A methionine on a target helix, where the binder's CDR1 and CDR3 converge, marks the site that this nanobody (VHH) is modelled to occupy on a bacterial DUF4143 domain-containing protein. Structures and outcomes alike are computed: each verdict rests on a prediction of the complex, with no laboratory measurement behind it.

Target sequence: MASSKYYFFDVGVVSSLQGREFRTGTPEFGEAFETYFMHELTSYSDYVSGEPLSYWRSTTGFEVDFIIGDHTAVEVKAKENISPQDIKSLQALAEEKKLKRYLCVSLEPRLRRFGGVTVLPFREFLDALRNGEYA

Starting nanobody: QVQLQESGGGLVQAGGSLRLSCAASGSNFSSLYMGWYRQAPGKQRELVAVIHKRIPLYADSVKGRFTISRDNAKNTVYLQMDSLRPEDTAVYYCNAIEFGGSARRYWGQGTQVTVSS

The predicted pose of the binder on its target:
């Protein structure tokens, strides 16, 4: 079962991000969002899945924030409207066709697809992660 | 490899304050994701506070009472704990995540904080 410290962080931190005076789209909110996901994903890797957590960088300078195991790429964008520019790195990685999934975790309210990339709400991502849906 | 050394724990009366320190060595400190966790007797370890650069995050149970900060010149992260309650009694652990190709987590040995009524 999932670690309780992983569960507690999700409940407390998510509530804090939503209730803070930080506004979405600010650098401060983005930094907090990234810090949250680094700790959350690392805890999942260490205590739930046992799978490594890494990042990807192309020789041309594209970067993707997280690779879970050998199957799921995750880019985290603290934005309510994801543009094609926001997912260019993830699309570049998706062209290599080596992973099962290419996810952009965002503040959008609904899941949508962008070719080989899925843009989804962060809460939906976290629920799926905890339920083992990305294994 | 990253080594972490906590200090500053002890016995304090409810309503009091305590400042924990965690000195890090063996890596580029400014790039580390730092945090504090705690484990009370009979409970699972839980996250208390985290920080990467400037913006901290807190568990709801400590928000408004605890402050995490870092001093990159001293390779040290701090946890200022104010308005302490008996429920804050736990072993407090410093945590670092190094992300250089893949994520690697490091723990300190822990420091005891005991809050008496």
């Amino acid at each position: 079962m999932a670690s309780s410290k992983y569960y507690f962080f999700d409940v407390g931190v998510v509530s804090s991000l939503q209730g803070r005076e930080f506004r979405t789209g600010t650098p401060e909110f983005g930094e907090a969002f990234e810090t949250y996901f680094m700790h959350e994903l690392t805890s999942y890797s260490d205590y739930v899945s046992g799978e490594p957590l890494s990042y990807w960088r192309s020789t041309t300078g594209f970067e993707v924030d997280f690779i879970i195991g050998d199957h799921t790429a995750v880019e985290v964008k603290a934005k309510e409207n994801i543009s094609p520019q926001d997912i260019k790195s993830l699309q570049a990685l998706a062209e290599e066709k080596k992973l099962k999934r290419y996810l952009c975790v965002s503040l959008e309210p609904r899941l949508r697809r962008f070719g080989g990339v899925t843009v989804l709400p962060f809460r939906e991502f976290l629920d799926a992660l905890r339920n083992g849906e990305y294994a | 490899q990253v080594q972490l050394q906590e200090s500053g724990g002890g016995l304090v009366q409810a309503g009091g304050s305590l400042r924990l320190s965690c000195a890090a060595s063996g890596s580029n400190f400014s790039s580390l994701y730092m945090g504090w966790y705690r484990q009370a007797p009979g409970k699972q370890r839980e996250l208390v506070a985290v920080i990467h650069k400037r913006i901290p995050l807190y568990a709801d149970s400590v928000k408004g009472r605890f402050t995490i900060s870092r001093d990159n010149a001293k390779n040290t992260v701090y946890l200022q704990m104010d308005s302490l309650r008996p429920e804050d009694t736990a072993v407090y652990y410093c945590n670092a995540i190094e992300f250089g190709g893949s994520a690697r987590r490091y723990w300190g040995q822990g420091t005891q904080v005991t809050v008496s009524s």

Residues are numbered sequentially along each chain, not by an antibody numbering scheme. Each trial makes a mutation in the running best, initially the starting nanobody, and is compared with that design.

The first trial is P56E in CDR2, where the proline's backbone hydrogen-bonds to target R20. The modelled interface deteriorates sharply, and no reliable binding pose emerges. Proline may hold the loop in a useful shape, and glutamate also brings negative charge toward an acidic part of the target.

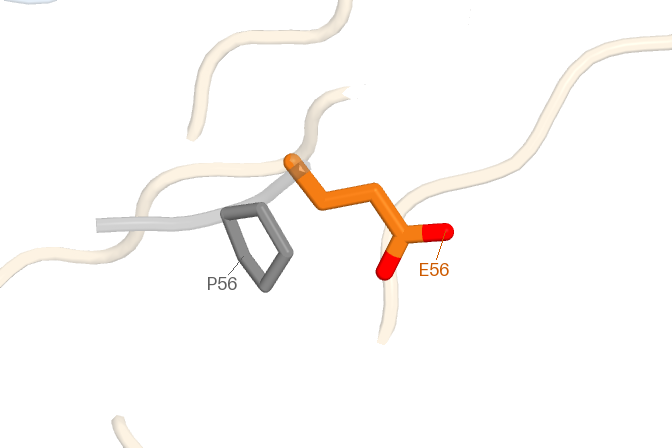
P56E, with the old side chain in gray and the new in orange; target residues, blue in the close-ups, are too distant to be drawn here. Here and below, any dashes link polar atoms that lie close in one sampled model; the description keeps to bonds found in a majority of the models.

L57M alters the neighbouring CDR2 leucine, which rests against target V13, L17, A32 and Y36. The modelled interface deteriorates. Methionine keeps these contacts except V13, while hydrogen bonds from binder I55 to target E31 and binder D60 to target S16 disappear. Branched leucine probably fills this hydrophobic patch better than a flexible, unbranched chain.

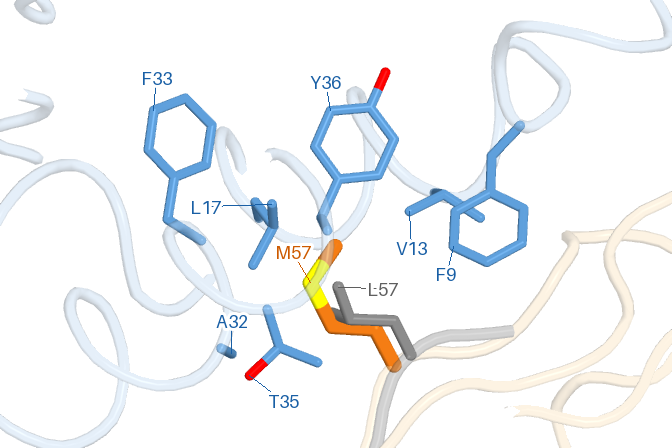
L57M among target V13, L17, A32 and Y36.

R54T replaces a CDR2 arginine that meets target E31 through both a backbone hydrogen bond and a salt bridge. The modelled interface improves, and R54T is carried forward. Threonine keeps the backbone bond and exchanges the salt bridge for another hydrogen bond, while binder Y33 gains packing against target E34. A compact side chain may let the loop settle more easily.

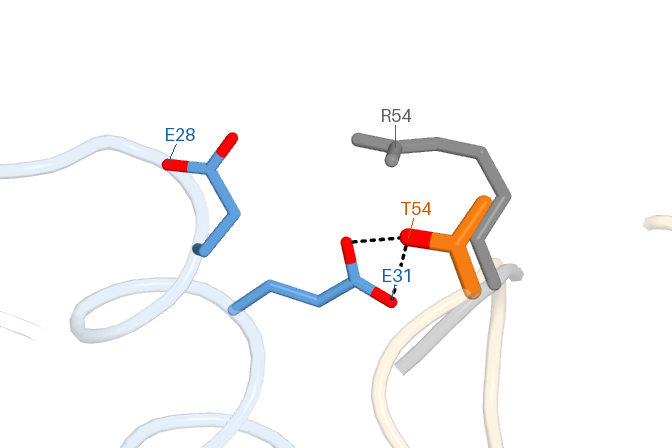
R54T beside target E28 and E31.

In CDR1, Y33N removes a tyrosine that hydrogen-bonds to target E34 and lies against E34, T35 and M38. A large deterioration follows, with the complex no longer confidently modelled. Asparagine can form hydrogen bonds, but it probably lacks the reach and flat surface to cover this stretch of helix.

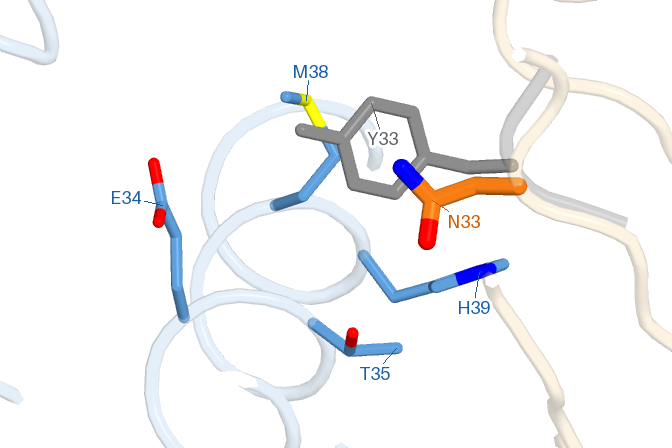
Y33N with target E34, T35, M38 and H39.

V50N changes a CDR2 valine that contacts target T35 and H39. The modelled interface deteriorates severely, leaving the nanobody's placement uncertain. A likely cause is that a polar amide, enclosed between the proteins, gives up water without finding replacement partners.

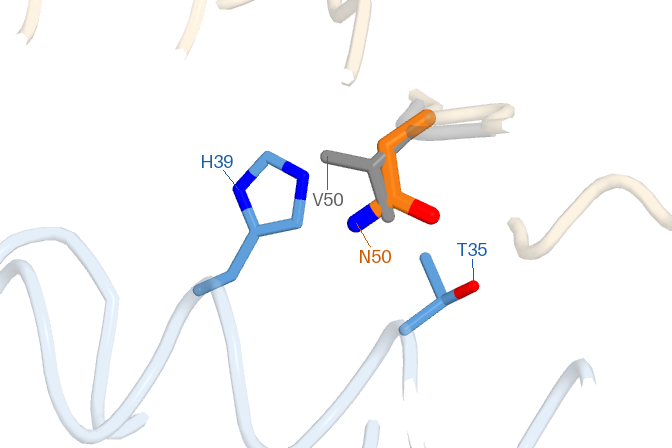
V50N next to target T35 and H39.

R105K alters a CDR3 arginine that packs against target T42, hydrogen-bonds to S43 and the H39 backbone, and forms a salt bridge with D46. Here the modelled interface deteriorates greatly. Lysine retains the salt bridge and T42 contact but neither hydrogen bond. In the framework, binder R45 loses target Y6 and binder W107 loses target Y47, so the damage may reflect a wider shift in the fit.

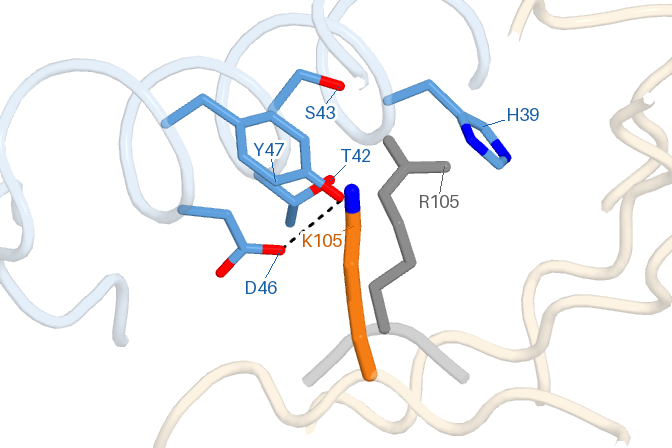
R105K with target H39, T42, S43, D46 and Y47.

V50L returns to the valine lying against target T35 and H39. The modelled interface is essentially unchanged, and valine stays. Leucine keeps H39 and touches target Y36 in place of T35. Together with the asparagine result, this suggests that nonpolar character matters more here than exact size.

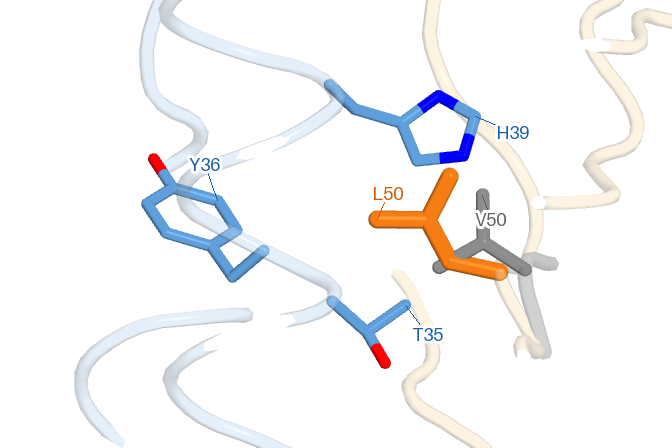
V50L near target T35, Y36 and H39.

F99R replaces a CDR3 phenylalanine that spreads across target M38, L53, S54, Y55 and F66. The result is an improved modelled interface, so the running best becomes R54T/F99R. Arginine keeps only M38 and Y55 from that set but adds a salt bridge to target E34. Its long stem appears to preserve enough packing while its tip finds a polar partner.

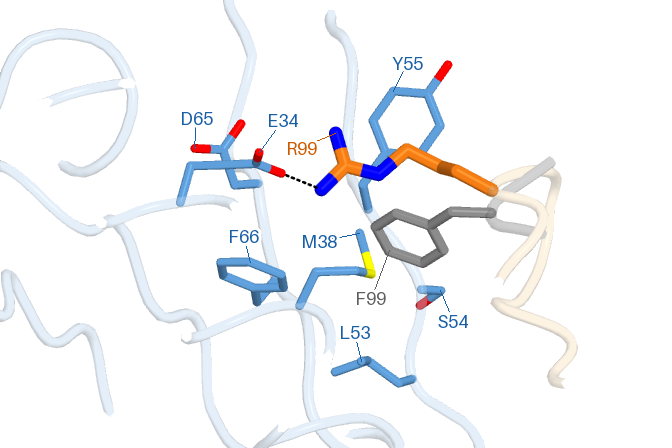
F99R with target E34, M38, Y55, D65 and F66.

I55R acts on a CDR2 isoleucine that touches target F22, E28 and E31 and hydrogen-bonds to E31 through its backbone. The modelled interface deteriorates. Arginine keeps the backbone bond and still touches both glutamates, but it forms no salt bridge and loses F22. Nearby acidic residues do not seem to compensate for the lost hydrophobic contact.

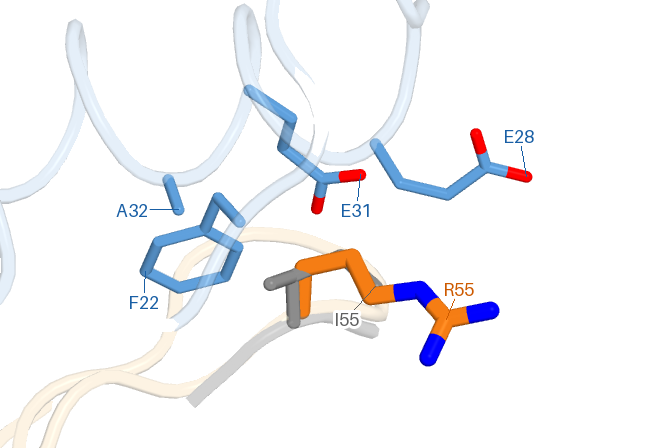
I55R among target F22, E28, E31 and A32.

L57G strips away the leucine side chain, which now contacts target V13, L17, F22 and Y36. The modelled interface deteriorates with this mutation. Glycine makes no persistent target contact, and binder Y33 loses its hold on target E34. As with methionine, the likely problem is poorer filling of the hydrophobic patch.

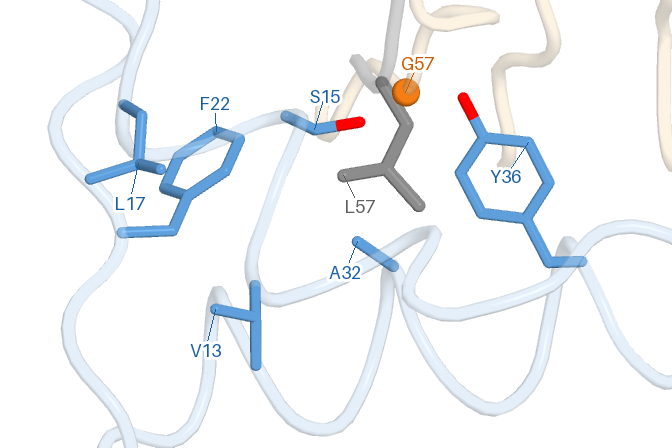
L57G facing target V13, L17, F22 and Y36.

Y33D puts aspartate in place of the tyrosine that covers target E34, T35 and M38. The deterioration is large, and the prediction offers no dependable pose. Repulsion from target E34 may contribute, but neutral asparagine also fares badly, which points to loss of the tyrosine itself.

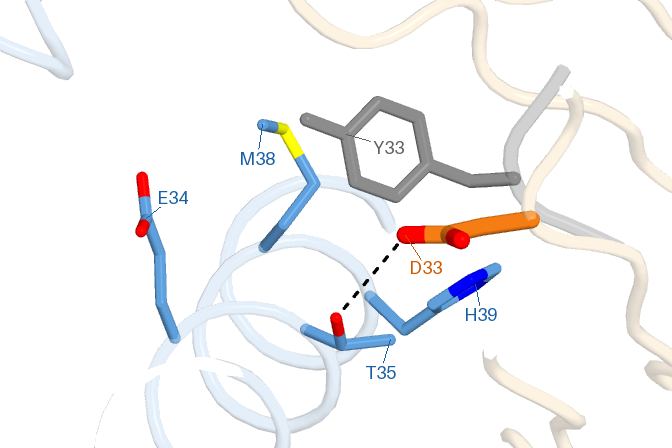
Y33D with target E34, T35, M38 and H39.

R105T shortens the arginine that engages target H39, T42, S43 and D46. The modelled interface holds roughly level, and arginine is retained. Threonine makes only a hydrogen bond to D46, so neither positive charge nor arginine's wider network appears essential. The local contacts do not explain why it is tolerated when lysine is not, although threonine spares the framework contacts that lysine disturbs.

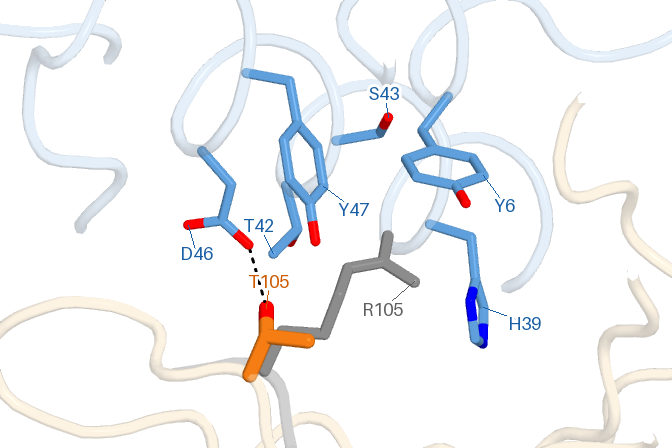
R105T near target H39, T42, S43 and D46.

R99Y exchanges the arginine that pairs with target E34 and lies against M38 and Y55. There is little change in the modelled interface, and the running best stands. Tyrosine recovers phenylalanine's broad packing and hydrogen-bonds to the backbone at target S54 and D65. These gains plausibly offset losing both the salt bridge and binder Y33's contacts with E34.

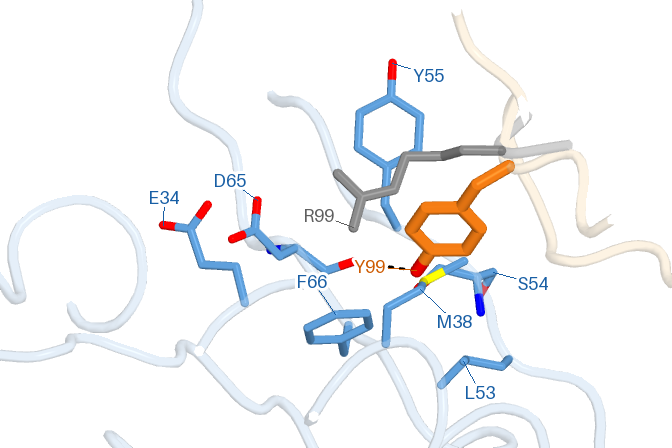
R99Y with target M38, L53, S54, Y55, D65 and F66.

R99V places a small branched residue at the same position, where arginine reaches target E34, M38 and Y55. The modelled interface deteriorates. Valine touches only M38 and is probably too short to supply either the polar bonds or the wider packing.

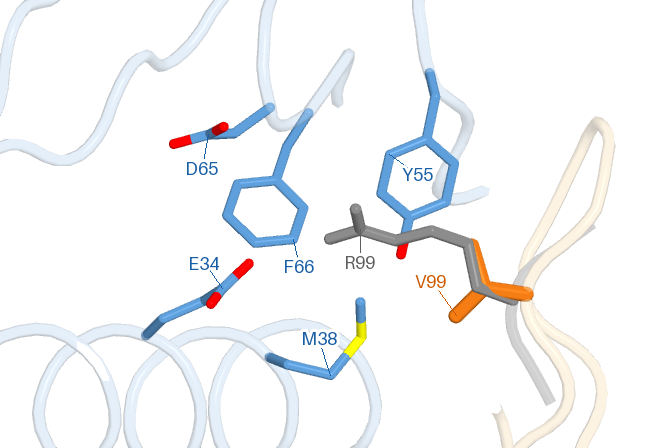
R99V near target E34, M38 and Y55.

S102N enlarges a CDR3 serine that only grazes target P52, L53 and S54. The modelled interface stays about the same, so serine remains. Asparagine comes to rest against P52, but a polar amide may gain little from a nonpolar proline ring.

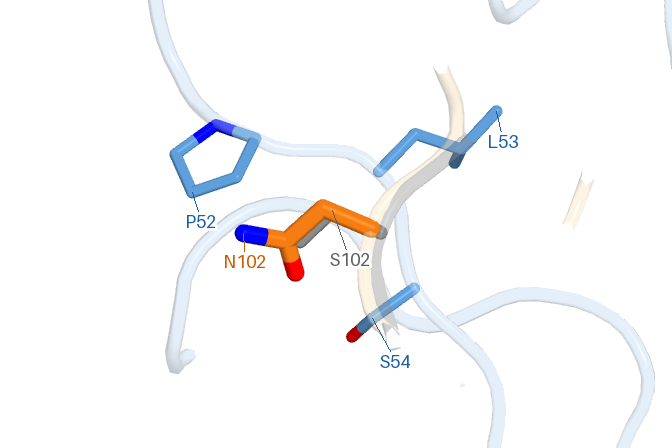
S102N beside target P52, L53 and S54.

T54I replaces the CDR2 threonine whose backbone and side chain both hydrogen-bond to target E31. No appreciable change in the modelled interface results, and threonine is kept. Isoleucine preserves only the backbone bond. Threonine's advantage over arginine therefore probably comes from its compact, branched shape rather than its hydroxyl.

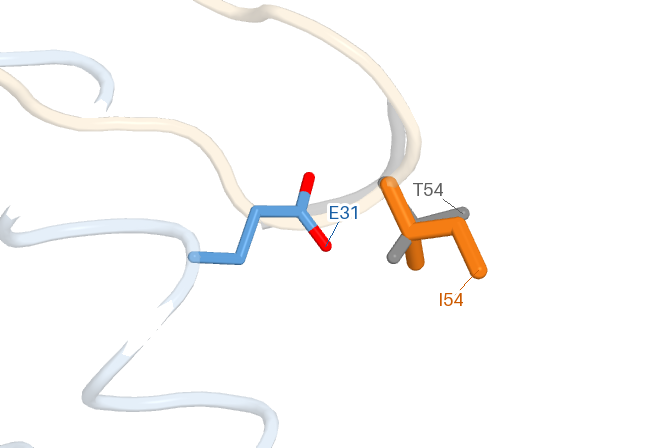
T54I beside target E31.

S102I revisits the serine in light contact with target P52, L53 and S54. The modelled interface improves, and the mutation joins the running best. Isoleucine packs against P52, and binder R45 gains a hydrogen bond to target Y6. Since asparagine reaches the same proline without benefit, the nonpolar match is a plausible source of the gain.

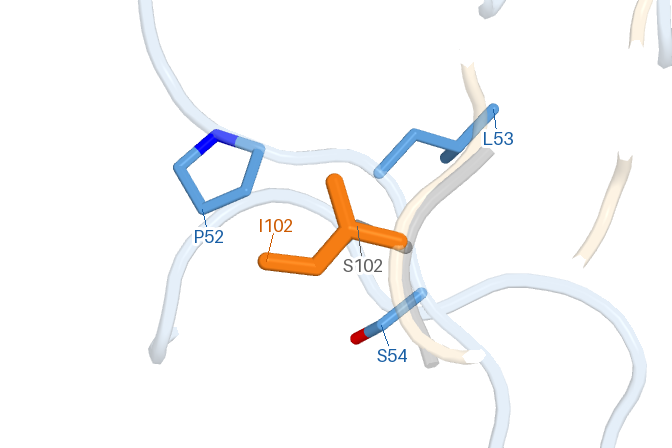
S102I with target P52, L53 and S54.

R99W replaces the arginine, which at this stage pairs with target E34, touches M38 and Y55, and hydrogen-bonds to the D65 backbone. The modelled interface deteriorates. Tryptophan covers the same surface as phenylalanine and tyrosine but makes no hydrogen bond, while binder Y33 loses target E34 and binder I102 loses target P52. Broad packing without a polar anchor seems insufficient, and the larger ring may displace its neighbours.

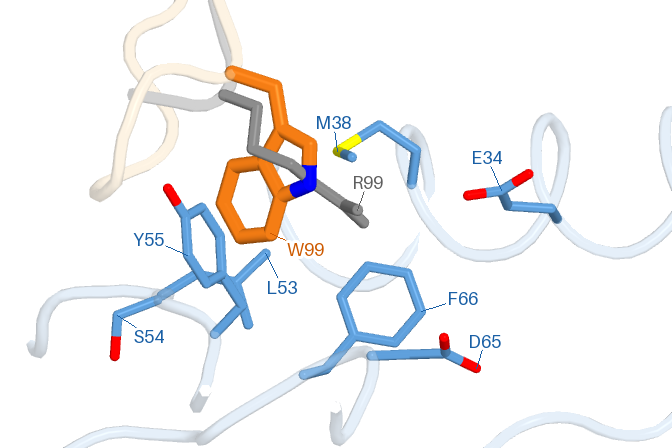
R99W among target M38, L53, S54, Y55 and F66.

The best design overall is R54T/F99R/S102I. Its complex is confidently predicted, and its modelled interface is greatly improved over the start.

Final nanobody: QVQLQESGGGLVQAGGSLRLSCAASGSNFSSLYMGWYRQAPGKQRELVAVIHKTIPLYADSVKGRFTISRDNAKNTVYLQMDSLRPEDTAVYYCNAIERGGIARRYWGQGTQVTVSS

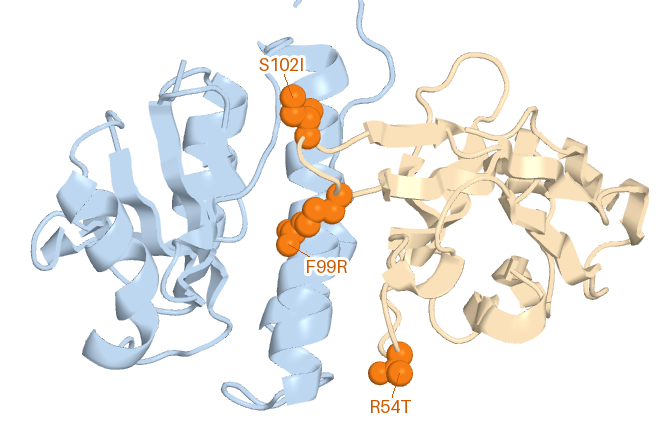
The final complex, with the target in pale blue, the binder in pale orange and the side chains changed by R54T/F99R/S102I as orange spheres.

The predictions favor a binder that covers the target helix from E31 to D46 with nonpolar surface and well-placed hydrogen bonds. Binder Y33 suits target E34, T35 and M38, and binder position 50 takes valine or leucine against target H39. In the rest of CDR2, the preference is for a compact branched residue at 54, proline at 56, and I55 and L57 against the hydrophobic surface around target V13, F22 and Y36. In CDR3, position 99 does best with a long side chain that both packs on target M38 and makes polar bonds, as arginine and tyrosine do. Position 102 favors isoleucine against target P52, and position 105 accepts arginine or threonine facing target D46.

The predictions weigh most heavily against short polar residues at binder position 33, asparagine at 50, glutamate at 56 and lysine at 105. They also disfavor methionine or glycine at 57, valine or tryptophan at 99, and arginine at 54 or 55, despite the acidic target residues nearby.